Designing a minibinder against a BrnT family toxin

How can a small protein hold on to a surface that is both oily and positively charged? On this BrnT family toxin from Spirochaetales, a helix presents hydrophobic side chains among lysines, with more basic residues on the neighbouring strands. A partner must cover the nonpolar surface while accommodating charges that are costly to take out of water.

Target sequence: MEFEWDDNKDFINTVKHGISFVETKMVFVDPLRVDIFDREHSDGEERWKVFGFAGGVLIVVSCTMDGNVIRIIFARKLTKKETEAYYYGYY

Starting binder, 87 residues: SIEDVIEELADLIRRYKNGEISIEELADLLLAVLERFGEEDFGFEVKVSSEELVAFVRAFEETDDDDEDNDPETLAKVILAYALAKQ

The two are predicted to dock like this:
Amino acid sequence: MEFEWDDNKDFINTVKHGISFVETKMVFVDPLRVDIFDREHSDGEERWKVFGFAGGVLIVVSCTMDGNVIRIIFARKLTKKETEAYYYGYY
Amino acid sequence: SIEDVIEELADLIRRYKNGEISIEELADLLLAVLERFGEEDFGFEVKVSSEELVAFVRAFEETDDDDEDNDPETLAKVILAYALAKQ
Repeated sequence: MEFEWDDNKDFINTVKHGISFVETKMVFVDPLRVDIFDREHSDGEERWKVFGFAGGVLIVVSCTMDGNVIRIIFARKLTKKETEAYYYGYY
Repeated sequence: SIEDVIEELADLIRRYKNGEISIEELADLLLAVLERFGEEDFGFEVKVSSEELVAFVRAFEETDDDDEDNDPETLAKVILAYALAKQ
């Protein structure tokens, strides 16, 4: 499993959301993570939203998955609605 | 002051978003603002190039499809943080 990202997007995400892309790697080793296919944004490449814990904080990571390579697009903390869906299994 | 720098950067970004200036003109003007305040407010020589600023603005425009925050003040804060981090 290999990760890649745009360094400028990483910096923007860190300032806007307080989450660096290196921190998001923890979500992908979370055995309780939830992977949701992002049909609306999957145009020529598979886009996924991955929900899980990074450092005790529940986050969502938007990424593409192509073979063994995961490209991180953005990450943020869940909204209240998303948190309820995570715990109640409404995916 | 930091608030004044952010406001000046944000004003330039608003002009770009309004179509009043090109992205290349925006990058040059942003750099000029950062250079002016770098000596007085930050005590350092600015190390960011116009090309890096263009890339940053473009990355911001492409960022986060479900985040509607394209606020000029937010981008101004990110740009200032980037200029400071390059020191």

All structures and outcomes here come from computation, not from experiment.

At the start, the binder's Phe56 and Phe60 in helix 3, with Val78, Ala81, Tyr82 and Ala85 in helix 4, cover a patch formed by the target's Phe11, Ile12 and Val15. The binder's Glu62 and the acidic loop between these helices meet the target's Lys9, Lys16 and Lys49. Every mutation below is in the binder.

1. What follows from Phe56→Trp in helix 3 with Val78→Ile in helix 4? Result: The pair is predicted to destabilize the complex severely. The original residues both lie against the target's Phe11 and Ile12, whereas the variant has no reliable placement. Two larger side chains may overcrowd this patch, though neither can be blamed individually.

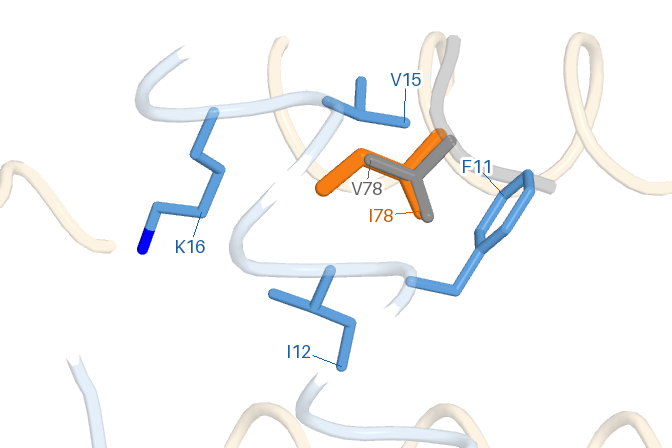
Val78→Ile near the target's Phe11, Ile12, Val15 and Lys16, with the old side chain gray, the new one orange and target residues blue. Here and below, any dashes link polar atoms that lie close in one sampled model; the text follows the consensus of the predictions, so the two can differ.

2. What does Asp67→Ser do in the loop? Result: Predicted binding is essentially unchanged, and Asp67 stays. The aspartate forms a salt bridge with the target's Lys16 and a hydrogen bond with His17; serine instead bonds to the target's Arg76. The binder's Glu68 takes over both vacated partners, which may explain the tolerance.

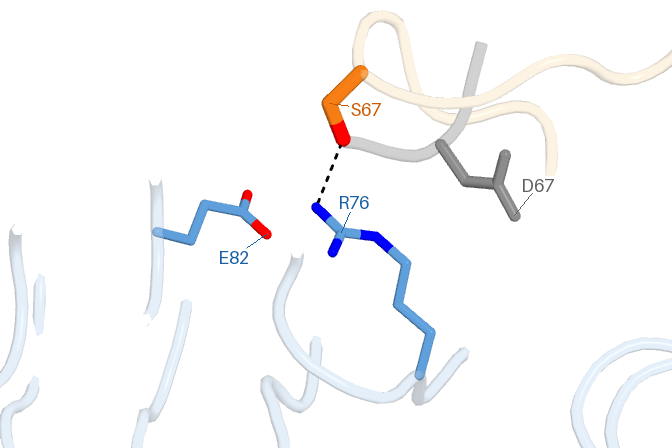
Asp67→Ser near the target's Arg76 and Glu82, with the old binder laid onto the new pose.

3. How does the binder respond to Glu45→Val in a loop and Lys77→Glu in helix 4? Result: This candidate comes out ahead in the prediction and becomes the best design so far. Neither position touches the target steadily, before or after. A backbone hydrogen bond appears between the binder's Ala59 and the target's Lys9, but the contacts do not reveal how either mutation contributes.

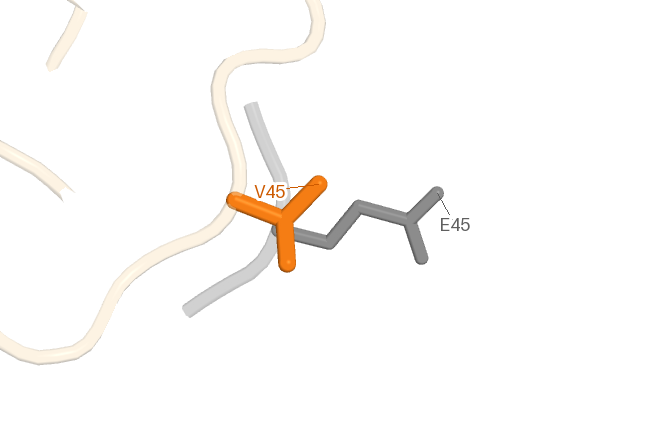
Glu45→Val, with no target residue close enough to be drawn.

4. What if the loop takes a hydrophobic residue, Asp67→Leu? Result: The prediction hardly moves, so leucine is not adopted. It gives up the polar links to the target's Lys16 and His17 and rests against Arg76. The binder's Glu68 again picks up the target's Lys16, suggesting that neighbouring acids can substitute for Asp67.

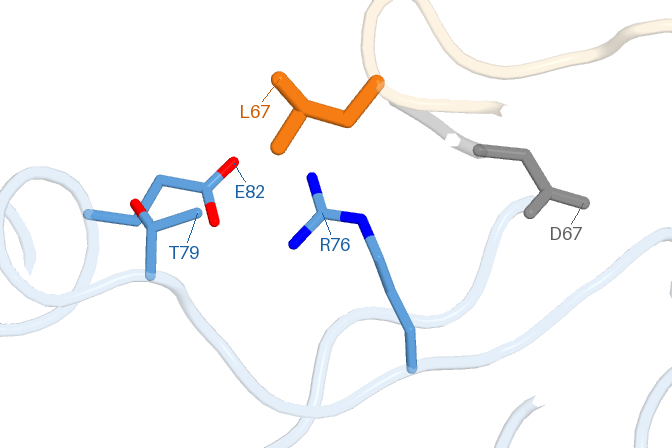
Asp67→Leu near the target's Arg76, Thr79 and Glu82, with the old binder laid onto the new pose.

5. What comes of Thr63→Met at the end of helix 3? Result: This mutation is predicted to stabilize the complex greatly, and it is carried forward. Threonine makes no lasting contact, whereas methionine reaches the target's Lys9, Ile12 and Asn13. Its long, flexible, nonpolar side chain probably extends the buried surface around that isoleucine.

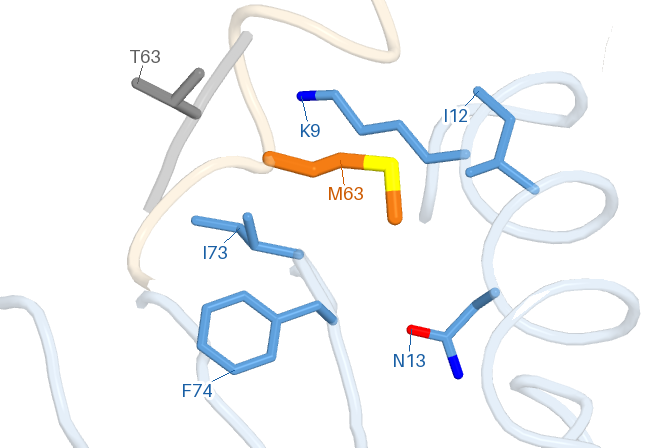
Thr63→Met among the target's Lys9, Ile12, Asn13, Ile73 and Phe74.

6. What difference does a hydroxyl make, with Phe60→Tyr in helix 3? Result: The candidate comes out level in the prediction and is set aside. Both rings lie against the target's Ile12, and the hydroxyl finds no steady partner on the target.

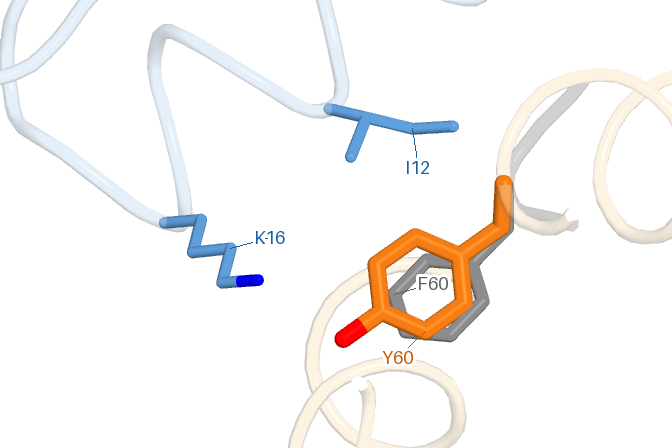
Phe60→Tyr beside the target's Ile12 and Lys16.

7. What happens with Glu62→Trp in helix 3 and Thr74→Glu in helix 4? Result: Predicted binding is sharply reduced, and the pair is dropped. Glu62 forms a salt bridge with the target's Lys9, which tryptophan only grazes. Position 74 touches the target's Lys16 either way. The lost charge pair is a plausible cause, although the two mutations are not separated here.

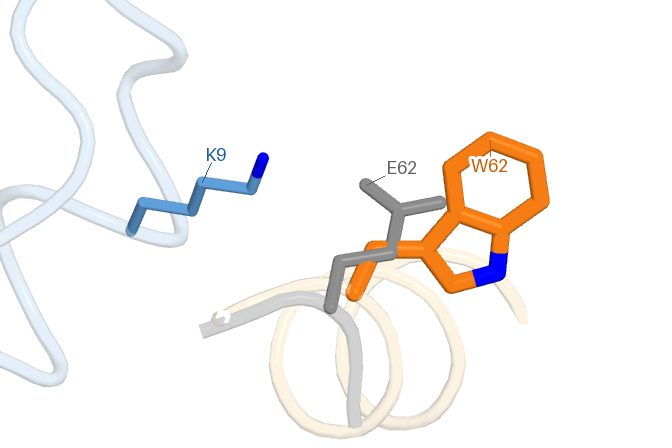
Glu62→Trp beside the target's Lys9.

8. How does Phe60→Tyr fare alongside Ala59→Ser, its neighbour in helix 3? Result: Predicted binding is improved, and both mutations enter the best design so far. Serine keeps alanine's contact with the target's Lys9 and adds a hydrogen bond to Asp6, while Tyr60 stays on the target's Ile12. The binder's Asp65 also gains the target's Lys16 and His17 as partners. Since tyrosine alone is neutral in candidate 6, serine probably drives the gain, by itself or with tyrosine's help.

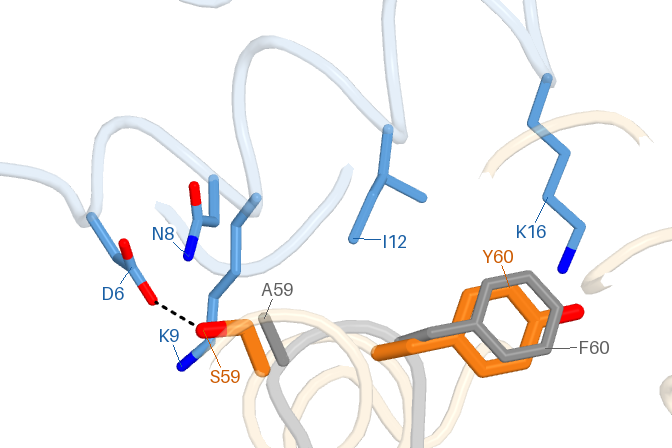
Ala59→Ser and Phe60→Tyr near the target's Asp6, Asn8, Lys9, Ile12 and Lys16.

9. What is the effect of Glu62→Arg in helix 3 with Asp67→Tyr in the loop? Result: The candidate falls far behind in the prediction and is discarded. Arginine breaks the salt bridge to the target's Lys9, offering that lysine a like charge. Position 67 moves from the target's His17 to Arg76 and Thr79. Since it tolerates earlier substitutions, losing Glu62 is the likelier cause.

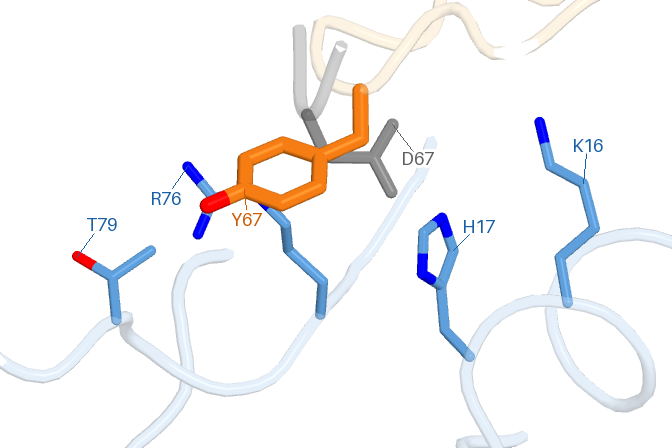
Asp67→Tyr near the target's Lys16, His17, Arg76 and Thr79.

10. And if Thr74→Glu in helix 4 is paired with Asp11→Pro in helix 1? Result: Predicted binding stays about the same, and neither is kept. The binder's position 11 has no steady target contact with either residue. Glu74 adds a salt bridge to the target's Lys16, while the binder's Asp65 loses its bond to the target's His17, perhaps offsetting it. The tolerance of Glu74 here points further toward Glu62→Trp as the problem in candidate 7.

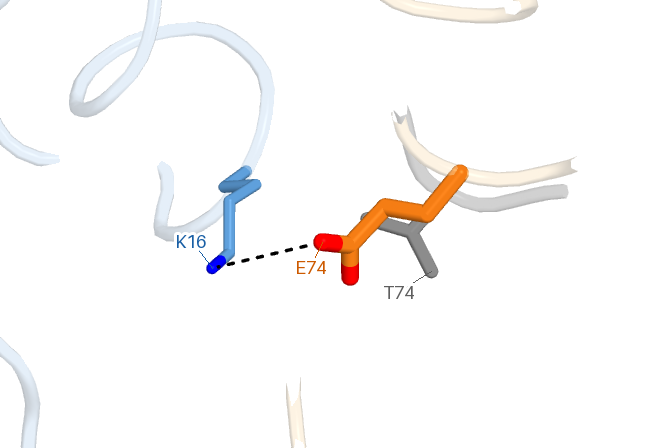
Thr74→Glu beside the target's Lys16.

11. What does trimming a loop side chain, Glu68→Ala, do? Result: The predicted complex is about as stable as before, and Glu68 remains. Neither residue engages the target steadily, so this charge appears dispensable while the other loop acids are present.

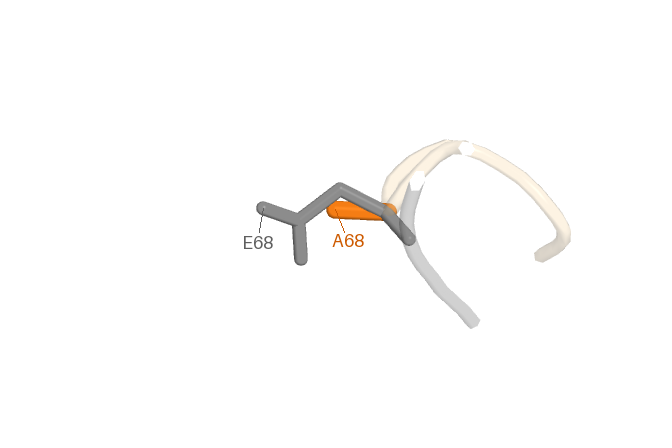
Glu68→Ala, with no target residue near enough to be drawn.

12. Where do Asp67→Glu in the loop and Tyr82→Ile in helix 4 lead? Result: They are predicted to destabilize the complex and are not retained. Position 67 leaves the target's His17 and approaches the like charge of the target's Glu82, while the binder's Asp65 and Asp66 lose their salt bridges to the target's Lys16 and Lys49. Isoleucine still touches the target's Phe11, but without an aromatic ring. Either mutation could be responsible.

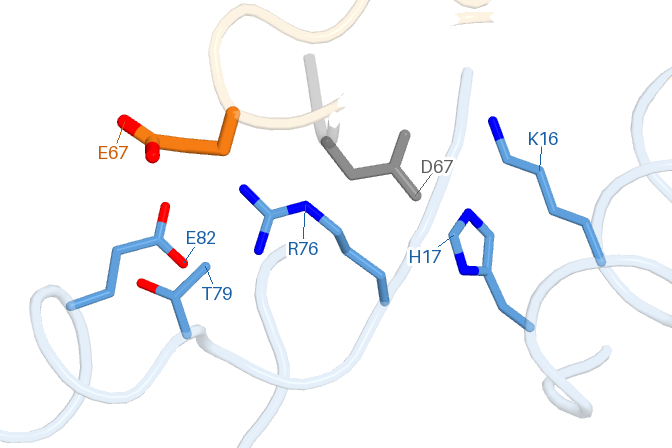
Asp67→Glu near the target's Lys16, His17, Arg76, Thr79 and Glu82.

13. What about Asp65→Gln in the loop with Ala81→Tyr in helix 4? Result: This candidate comes out behind in the prediction and is left aside. Asp65 engages the target's Lys16, His17 and Phe74, whereas neutral glutamine merely brushes the target's His41. Tyrosine touches the target's Phe11 and Val15, as alanine does. The lost loop contacts could explain the decline, though the added bulk may contribute.

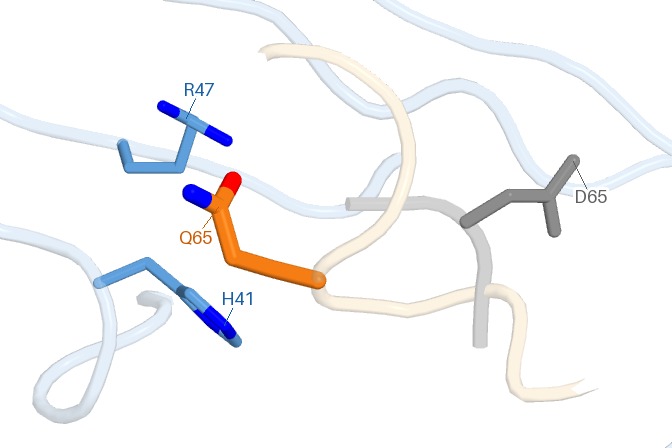
Asp65→Gln near the target's His41 and Arg47, with the old binder laid onto the new pose.

14. How does helix 3 take Tyr60→Ile and Met63→Arg? Result: Predicted binding is heavily reduced, so the best design so far stands. Both original residues cover the target's Ile12, and the variant cannot be positioned with any certainty. Removing a ring while bringing positive charge near the target's Lys9 plausibly disrupts this patch, but the separate effects are unknown.

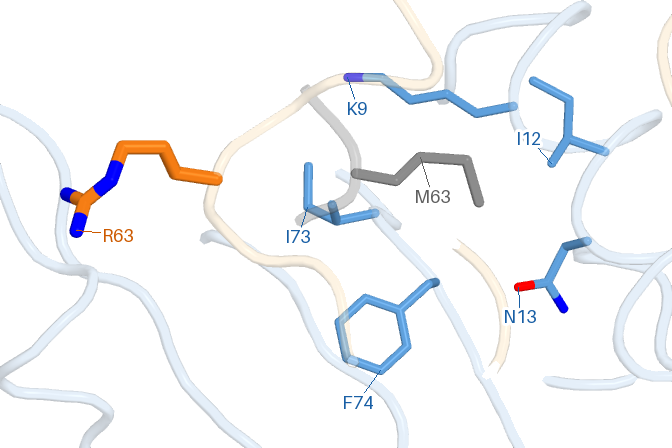
Met63→Arg near the target's Lys9, Ile12, Asn13, Ile73 and Phe74, with the variant laid onto the earlier pose.

15. What do Phe56→Ala and Ser59→Pro do in the same helix? Result: A large destabilization of the complex is predicted, and neither goes forward. No dependable binding arrangement emerges. Alanine lacks the ring that covers the target's Asn8, Phe11 and Ile12; proline lacks the hydroxyl that bonds to the target's Asp6, and may distort the helix. Either loss could matter.

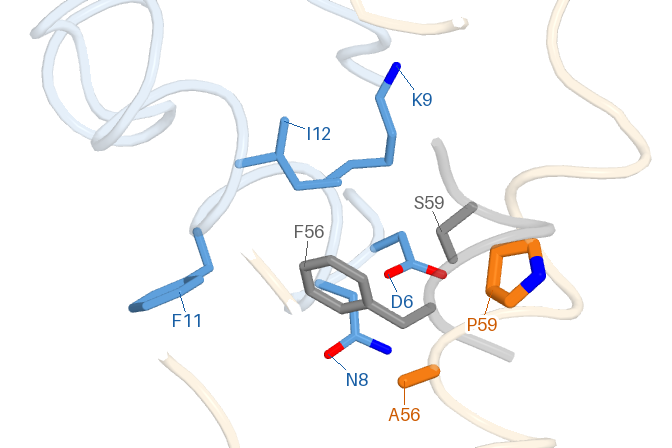
Ser59→Pro and Phe56→Ala near the target's Asp6, Asn8, Lys9, Phe11 and Ile12.

16. What happens when Ala55→Gln in helix 3 accompanies Asp67→Ser in the loop? Result: The prediction shows no real change, and the pair is passed over. Position 55 only skims the target's Asn8 with either residue. Serine trades aspartate's contact with the target's His17 for faint ones with Lys16, His17 and Arg76. Both positions seem peripheral.

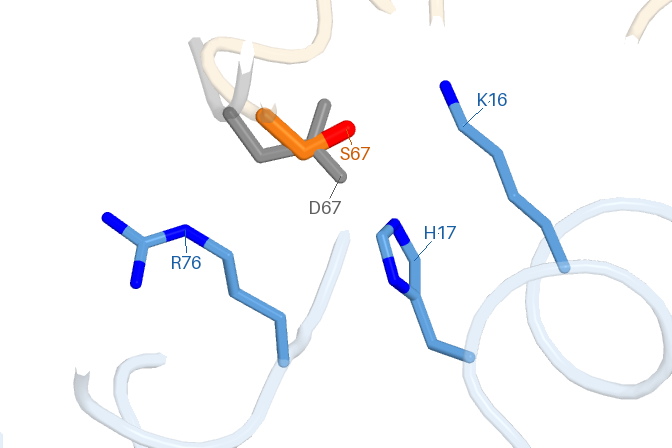
Asp67→Ser near the target's Lys16, His17 and Arg76.

17. How do Tyr60→Met in helix 3 and Asp65→Ser in the loop perform? Result: Predicted binding is reduced, and the earlier residues stay. Methionine preserves contact with the target's Ile12, but serine gives up the target's Lys16, His17 and Phe74 for a marginal touch on His41. The resemblance to candidate 13 implicates position 65, without clearing methionine.

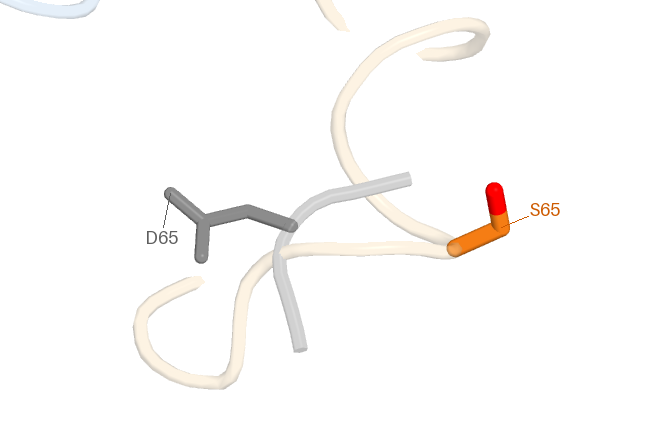
Asp65→Ser, with the old binder laid onto the new pose and no target residue close enough to be drawn.

18. What follows from Tyr82→His and Ala85→Ser in helix 4? Result: The pair trails in the prediction and is not kept. Both positions still touch the target's Phe11, but more polar side chains probably suit its ring less well. The loop also shifts, losing salt bridges to the target's Lys16 and Lys49, so the cause may not be purely local.

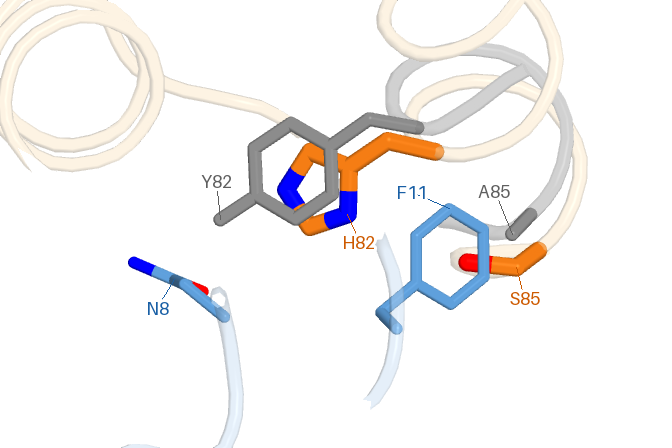
Tyr82→His and Ala85→Ser near the target's Asn8 and Phe11.

19. What does Asp65→Gly do to the loop? Result: It is predicted to destabilize the complex, and Asp65 stays. Glycine retains none of the contacts with the target's Lys16, His17 and Phe74, and the binder's Asp64 loses its hydrogen bond to the target's His41. This single mutation supports a role for the aspartate itself, consistent with the glutamine and serine candidates, though glycine may also loosen the loop.

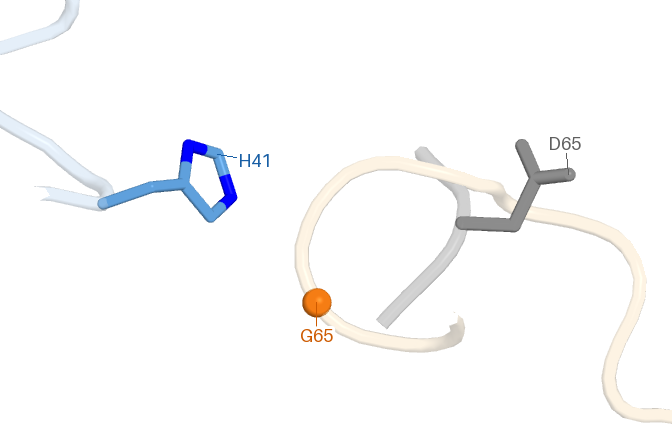
Asp65→Gly near the target's His41, with the old binder laid onto the new pose.

The best design overall is candidate 8, carrying Glu45→Val, Ala59→Ser, Phe60→Tyr, Thr63→Met and Lys77→Glu. Its interface is modelled with confidence, and its predicted binding is greatly improved over the start.

Final sequence: SIEDVIEELADLIRRYKNGEISIEELADLLLAVLERFGEEDFGFVVKVSSEELVAFVRSYEEMDDDDEDNDPETLAEVILAYALAKQ

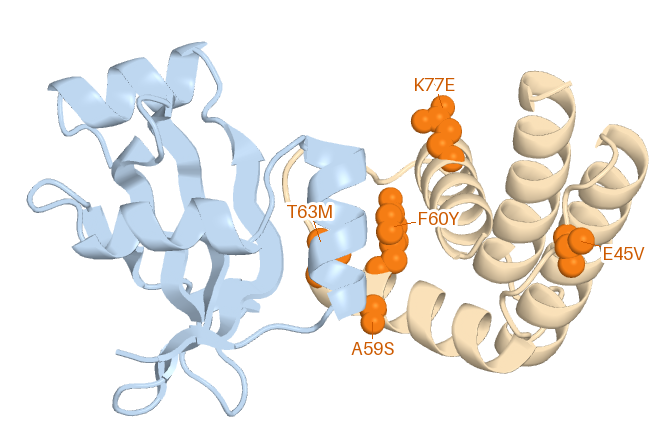
The final complex, with the target pale blue, the binder pale orange and side chains that differ from the start as orange spheres.

What, then, does this target want? The predictions favor hydrophobic cover for its Phe11, Ile12 and Val15, supplied by aromatic rings at binder positions 56, 60 and 82 and compact nonpolar residues at 78, 81 and 85. Methionine at 63 extends that cover and gives the clearest single gain. Around this core, they favor a small hydrogen-bond donor at 59 for the target's Asp6, and acids at 62 for its Lys9 and at 65 for its Lys16 and His17. The binder's Asp66 pairs with the target's Lys49 and Arg76, though it is never mutated. Binder positions 55, 67, 68 and 74 appear more forgiving.

The predictions argue against removing the acid at 65. On the less certain evidence of paired mutations, they also disfavor replacing Glu62, putting arginine at 63 or proline at 59, enlarging or stripping the side chains at the centre of the hydrophobic patch, and surrounding the target's Phe11 with more polar residues.